# Redesigning a minibinder for a class II aldolase/adducin domain protein

The target is a class II aldolase/adducin N-terminal domain-containing protein from unclassified Chloroflexota.

Target sequence: MAICHCHPRTAIALSLSREEIVPIDNEGSYLLKKVPIIWEEFASGTPEMANKLANALQNYKIVMLRGHGSFATGQTLDEAFFWSSTLEEGCQIILAAKAINEPFLEYRKMSDSYTKW

Starting binder: DLSEAMLHLLDFENEVDDYEDTDIIMLLIDGDDVHVYVAVNDDDDIKVSRYVIDDDGEFVYISTDDDDFDLDAV

Predicted complex (target, then binder):
């Protein structure tokens, strides 16, 4: 069991204004599906905060603490890191899509990992 | 136990970690052993520092080595 904690800038920025990150790119949509954003209501380093993060990771590969950073879990360090990288790349695509500000065309059919923007 | 591992990682960040915002903290459970790895960008090199948690719950520094870990990916 492994945990990866990092500070992906684009994911942190998106975490300030939403309750979850839903990737719109092919890989992030398939691999992550969505990423919950948790409020750091307990001080870092407390059992309460650790429990909150661990509970969220029962159902998600990676979670965000709003304004702080990401926590990913895996069987190996490489796996946990890969989820973190997938999240930040997906967040950069979300940011770019928001800046372009045009309606999306559907690029995949019949996928439960697909999410309209 | 993911909750216990998470507490160790959060404790490490608060007590031992003196790194920039681009730092990556990783924790690995291997049987009864808990390993903590910190990857940093040190002047165009990637350095990884290793710690273990001893029987008293203290973080014990082990080594720092070069690594090919990709910090730009996050």
């Amino acid at each position: 069991m492994a945990i990866c904690h990092c500070h992906p800038r684009t994911a942190i920025a998106l975490s300030l204004s939403r309750e979850e990150i839903v990737p719109i790119d092919n890989e992030g949509s398939y691999l992550l599906k969505k990423v919950p954003i948790i409020w750091e209501e307990f001080a870092s380093g407390t059992p309460e905060m650790a429990n909150k993060l661990a509970n969220a990771l029962q159902n998600y590969k990676i979670v965000m603490l709003r304004g702080h950073g990401s926590f990913a879990t895996g069987q190996t360090l490489d796996e946990a890191f890969f989820w973190s990288s997938t999240l930040e790349e997906g967040c950069q695509i979300i940011l770019a899509a928001k800046a372009i500000n045009e309606p999306f065309l559907e690029y995949r059919k019949m996928s439960d990992s697909y999410t309209k923007w | 136990d993911l909750s216990e591992a998470m507490l160790h990682l959060l404790d490490f960040e608060n007590e031992v970690d003196d790194y920039e915002d681009t730092d990556i903290i990783m924790l690995l459970i291997d049987g009864d052993d808990v390993h903590v790895y910190v990857a940093v960008n040190d002047d165009d090199d990637i350095k990884v520092s290793r710690y273990v948690i001893d029987d008293d719950g203290e973080f014990v520094y082990i080594s720092t080595d070069d690594d090919d870990f990709d910090l730009d990916a996050v």

All structures here are computer-generated, and every effect on binding is predicted from them rather than measured.

## A73F and V74N

With A73F and V74N, predicted affinity falls, so the starting design remains the incumbent. The binder's terminal Val74 nestles against target Cys6, Phe81, Ser84 and Ser85, whereas Asn74 finds no lasting partner. Binder Phe73 still meets target Phe81 but lacks alanine's backbone hydrogen bond to Ser85. A polar amide probably suits this partly greasy patch poorly, though either replacement could be responsible.

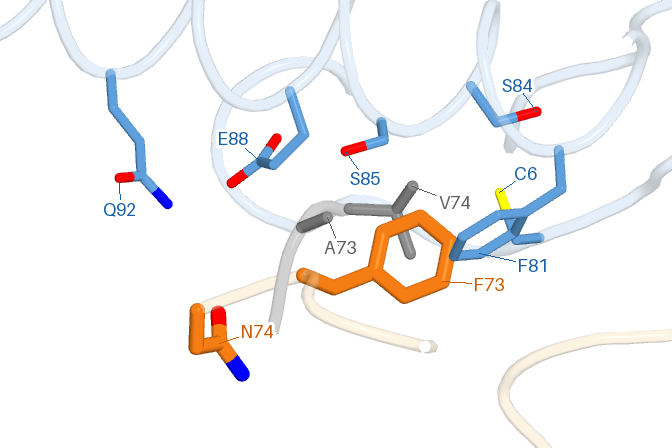
V74N and A73F near target Cys6, Phe81 and Ser85, with the old binder overlaid on the new pose (old side chains gray, new ones orange, target residues blue). The close-ups each come from a single predicted structure, whose polar contacts are dashed; a bond that most other predictions lack is treated as absent in the text.

## E13D and L27F

The variant carrying E13D and L27F is expected to be a weaker binder and is set aside. Glu13, on the binder's helix, hydrogen-bonds to target His5, His7 and His68. Aspartate, one carbon shorter, misses His7. Binder position 27 keeps its backbone pairing with target Ile3, but binder Leu2 and Ile29 lose some packing. Shorter reach or the added ring's bulk may explain the result.

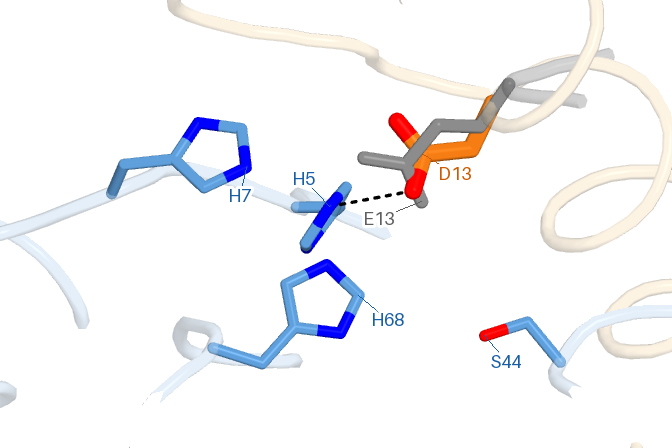
E13D beside target His5, His7 and His68.

## L10V and I25V

L10V with I25V makes the design less likely to bind, by the model, and the incumbent stays. Binder Leu10 reaches a hydrophobic cluster of target Met49, Ala50, Leu53 and Phe71, while valine touches only Gly45 and Ala50. Binder position 25 pairs its backbone with target His5 either way, so underfilling the cluster seems the likelier cause.

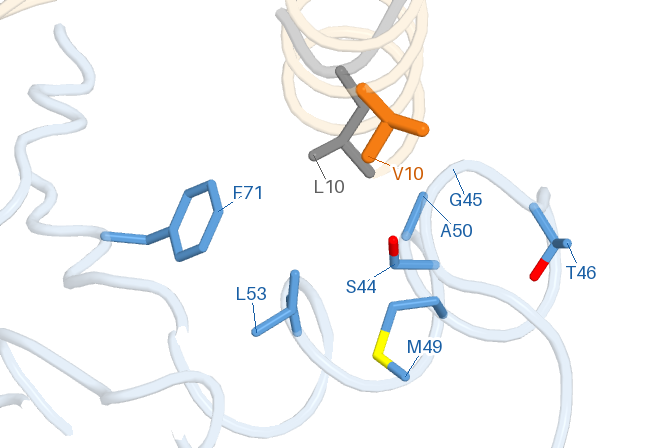
L10V with target Gly45, Met49, Ala50, Leu53 and Phe71.

## I24V and F69Y

Given I24V and F69Y, predicted affinity rises, and both replacements carry forward. In the binder's first strand, Val24 preserves isoleucine's contacts with target Cys6 and Phe81. The binder's Tyr69 keeps a ring against Phe81 and adds a hydrogen bond to target Asp78, while binder Leu71 also settles onto Phe81. The new bond or the extra packing could help, but neither replacement can be credited alone.

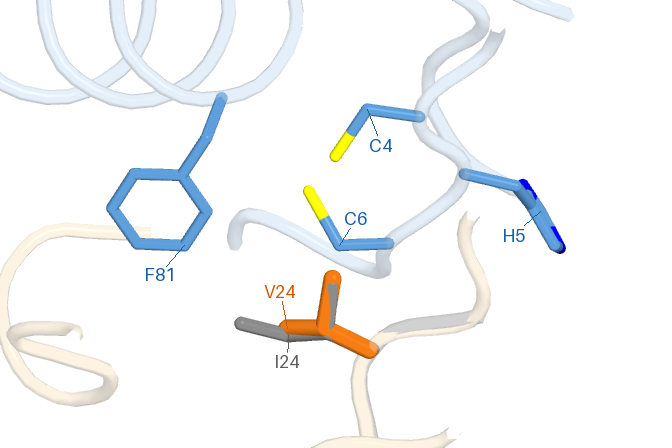
I24V next to target Cys6 and Phe81.

## E13M and M26D

Combining E13M and M26D makes predicted affinity fall sharply, and neither is kept. Binder Met13 lies against target His5 and Phe71 but gives up glutamate's hydrogen bond to His5. Binder Asp26 still meets target Cys4 and Leu77, placing a charge where methionine offered a nonpolar surface, which is probably costly. Hydrogen bonds to target His7 and Asp78 also disappear elsewhere.

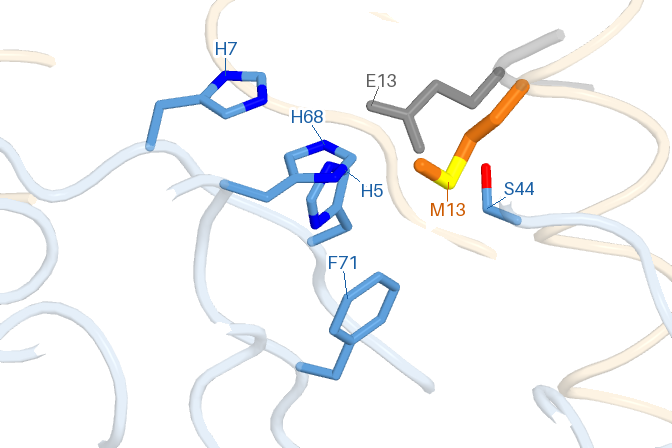
E13M among target His5, His7, His68 and Phe71.

## I29V and V38L

The I29V and V38L variant is expected to be a stronger binder and becomes the incumbent. Like isoleucine, binder Val29 rests against target Met1 and pairs with its backbone. Binder position 38 has no consistent contact before or after, and Val24 slips away from target Phe81. These contacts do not explain the gain.

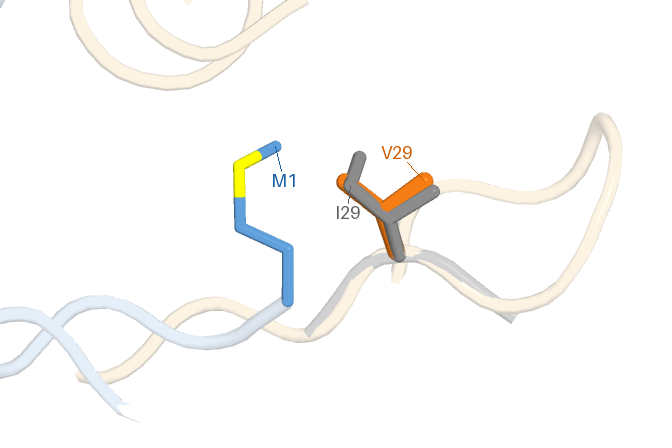
I29V alongside target Met1.

## L10F and L28Y

L10F and L28Y leave predicted affinity about level, so the incumbent holds. Binder Phe10 retains leucine's hydrophobic partners and extends to target Ser44 and Gly45. Binder Tyr28 keeps target Leu77 and adds Met1 and Ala2. However, the binder's Leu7 and Leu9 shed some packing, and its Glu13 loses the bond to target His7. The gains and losses may cancel.

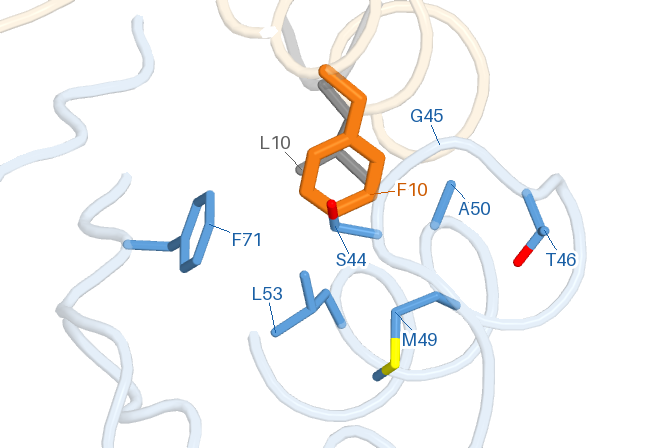
L10F with target Ser44, Gly45, Met49, Leu53 and Phe71.

## M26W and A73T

By the model, the variant with M26W and A73T is less likely to bind, and it is dropped. Binder Trp26 keeps methionine's contacts with target Cys4, Leu77 and Phe81 and hydrogen-bonds to the Leu77 backbone. Binder Thr73 bonds to target Ser85, which alanine only grazes. The one visible loss is binder Leu2's contact with target Leu57, so the contacts explain little. Added hydrogen bonds need not improve a design.

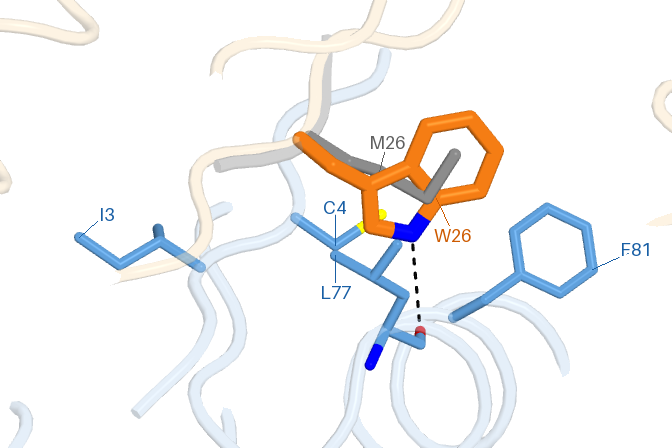
M26W near target Cys4, Leu77 and Phe81.

## L7N and V74K

L7N plus V74K is expected to give a much weaker binder, leaving the incumbent in place. Binder Leu7 covers target Gly45, Thr46, Pro47 and Ala50, of which asparagine retains only Ala50. Binder Lys74 abandons valine's site around target Cys6 and Phe81. Both replacements remove nonpolar packing, and both plausibly contribute.

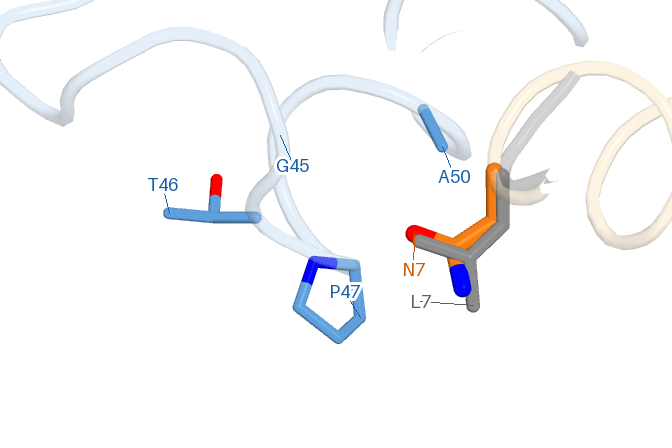
L7N beside target Gly45, Thr46, Pro47 and Ala50.

## I25A and V74N

With I25A and V74N, predicted affinity falls steeply, and the pair is discarded. Binder Ala25 maintains the backbone bond to target His5, but Asn74 again loses valine's contacts. The bond from binder Tyr69 to target Asp78 goes too. Trimming Ile25 might also loosen support for the binder's helix, whose packing shifts.

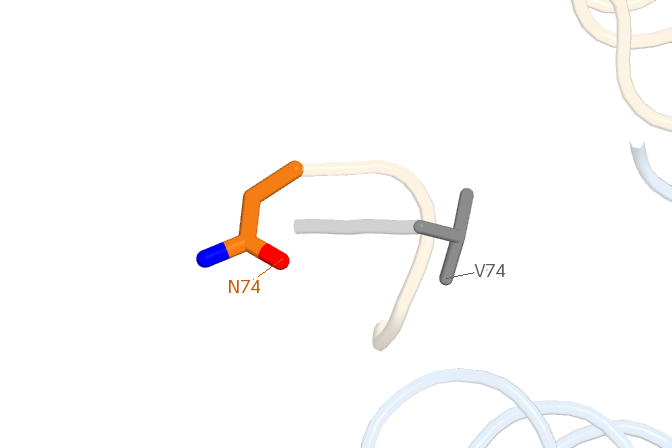
V74N, with the old binder superimposed on the new pose.

## L2F and L7F

A variant bearing L2F and L7F is about as likely to bind as the incumbent, by the model, and is not adopted. Binder Phe2 keeps target Met1, Ile3, Ala54 and Leu57 and adds Thr73. Binder Phe7 still covers target Gly45 through Pro47 but leaves Ala50. Both sites appear to accept a larger hydrophobic group, with no net reward.

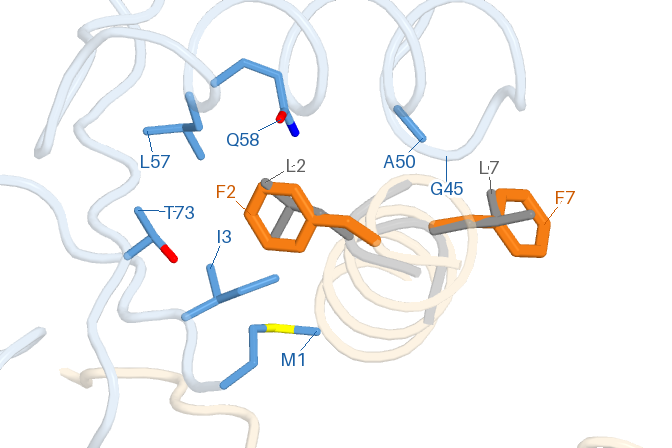
L2F and L7F with target Met1, Ile3, Gly45, Ala50, Leu57 and Thr73.

## D21P and V74N

D21P together with V74N makes binding far less likely, by the model, so the incumbent stands. Binder Pro21 preserves the backbone hydrogen bond to target His7. Asn74 once more comes away from the target, and binder Met26 loses target Leu77. The recurring decline points to Val74 as important, although it is never replaced alone and proline's rigidity may add a cost.

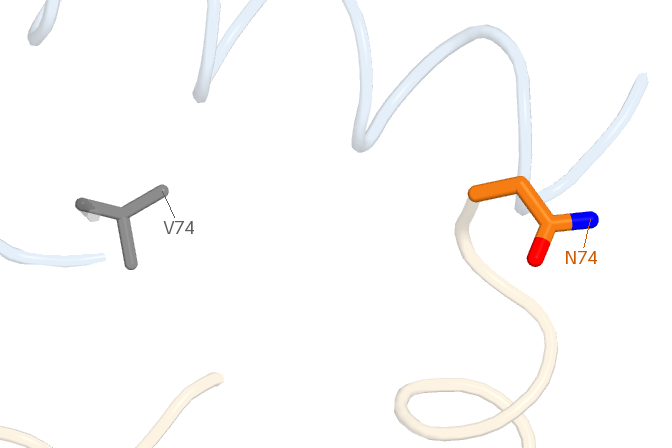
V74N, shown with the old binder laid over the new pose.

## D1M and Y69F

After D1M and Y69F, predicted affinity is essentially unchanged, and the incumbent keeps Asp1 and Tyr69. Binder position 1 only brushes target Met1 in either form. Binder Phe69 loses the hydrogen bond to target Asp78 but lies against both Asp78 and Phe81. This suggests that the hydroxyl is dispensable, and cautions against attributing the earlier gain to its bond.

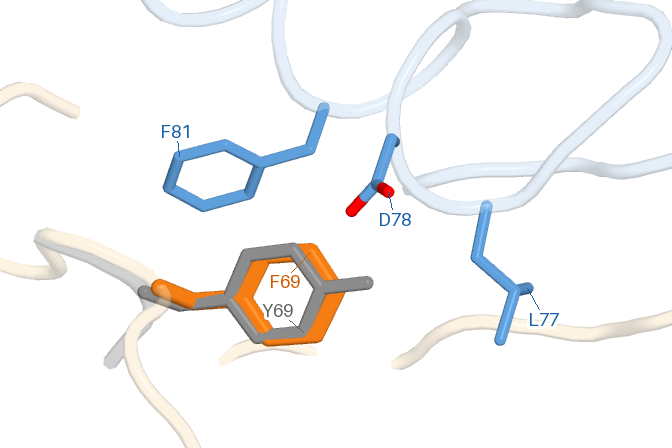
Y69F near target Leu77, Asp78 and Phe81.

## N14Y and L71Y

N14Y and L71Y are expected to produce a weaker binder and are not retained. Binder Asn14 hydrogen-bonds to the backbone of target Ser44, whereas Tyr14 makes no stable contact. Binder Tyr71 meets target Phe81 as leucine does, but Tyr69 loses its bond to target Asp78. New polar links to target His7 and Arg9 apparently fail to compensate, and losing the small amide at position 14 may be part of the cost.

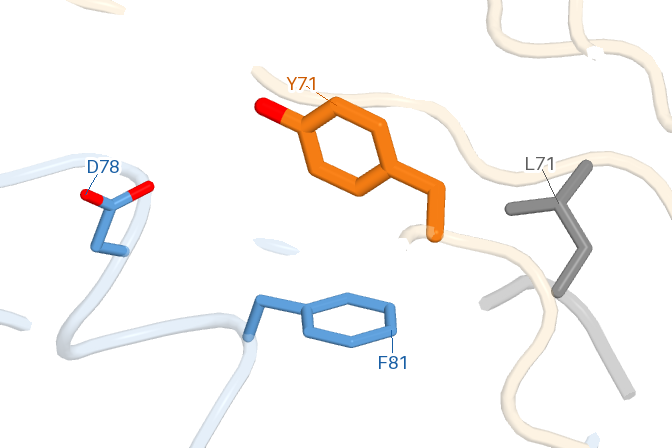
L71Y by target Asp78 and Phe81, with the old binder overlaid on the new pose.

## L7Y and A73V

The L7Y and A73V variant is expected to bind about as well as the incumbent, which stays. Binder Tyr7 holds target Thr46, Pro47 and Ala50 but not Gly45. Binder Val73 sits against target Phe81 and Ser85, making fuller contact than alanine. Position 7 again seems to tolerate a ring.

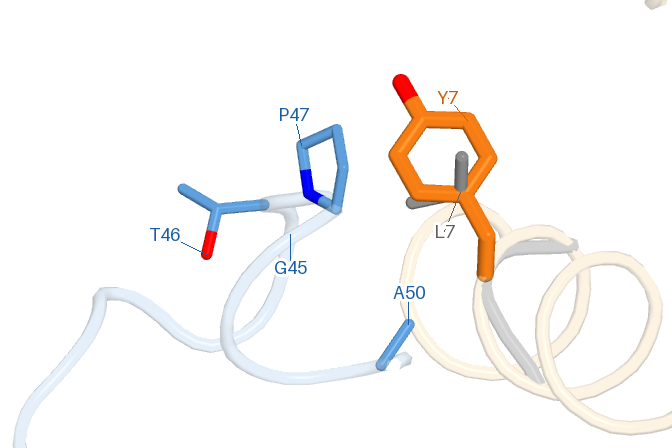
L7Y alongside target Gly45, Thr46, Pro47 and Ala50.

## L10N and L27N

Under L10N and L27N, predicted affinity falls, and the incumbent is unchanged. Binder Asn10 trades leucine's hydrophobic cluster for target Gly45 alone, and binder Leu7 loses target Gly45 through Pro47. Binder Asn27 keeps the backbone pairing with target Ile3. As with valine at position 10, leaving the cluster unfilled is a plausible cause.

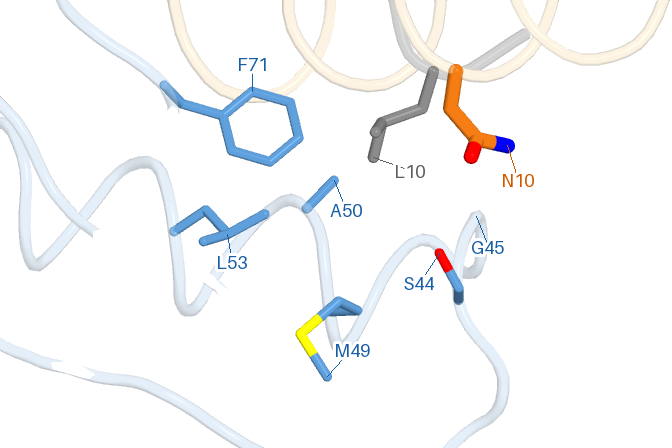
L10N with target Gly45, Met49, Ala50, Leu53 and Phe71.

## The design with I24V, I29V, V38L and F69Y

The best design overall carries I24V, I29V, V38L and F69Y. It is expected to be a stronger binder than the starting design, and its interface is predicted with confidence.

Final binder: DLSEAMLHLLDFENEVDDYEDTDVIMLLVDGDDVHVYLAVNDDDDIKVSRYVIDDDGEFVYISTDDDDYDLDAV

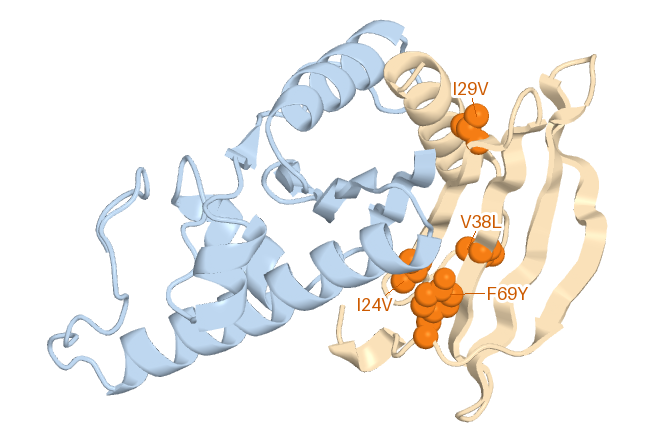
The whole final complex, with the target pale blue, the binder pale orange and side chains that differ from the start as orange spheres.

## What this target wants from a binder

The predictions favor a binder helix with a hydrophobic face of Leu2, Met6, Leu7, Leu9 and Leu10. Position 10 appears to need enough nonpolar bulk to reach target Met49, Leu53 and Phe71. Aromatic rings at binder positions 2, 7 and 10 are tolerated without clear benefit. Further along, the favored residues are polar: Glu13 for the target's histidines and Asn14 for the backbone of its Ser44.

The binder's first strand pairs its backbone with target His5, Ile3 and Met1 through positions 25, 27 and 29. Those bonds survive every replacement tried there, even in weaker-predicted variants, so pairing alone is not enough. The favored strand has moderately sized nonpolar side chains, including Val24, Ile25, Met26, Leu27 and Val29.

At the binder's tail, the predictions favor surrounding target Phe81 with an aromatic ring at 69, leucine at 71 and especially valine at 74. They disfavor variants with polar or charged residues at 74, asparagine at 7 or 10, aspartate or tryptophan at 26, and a shortened or nonpolar side chain at 13. Because the replacements come in pairs, each of these preferences remains an inference.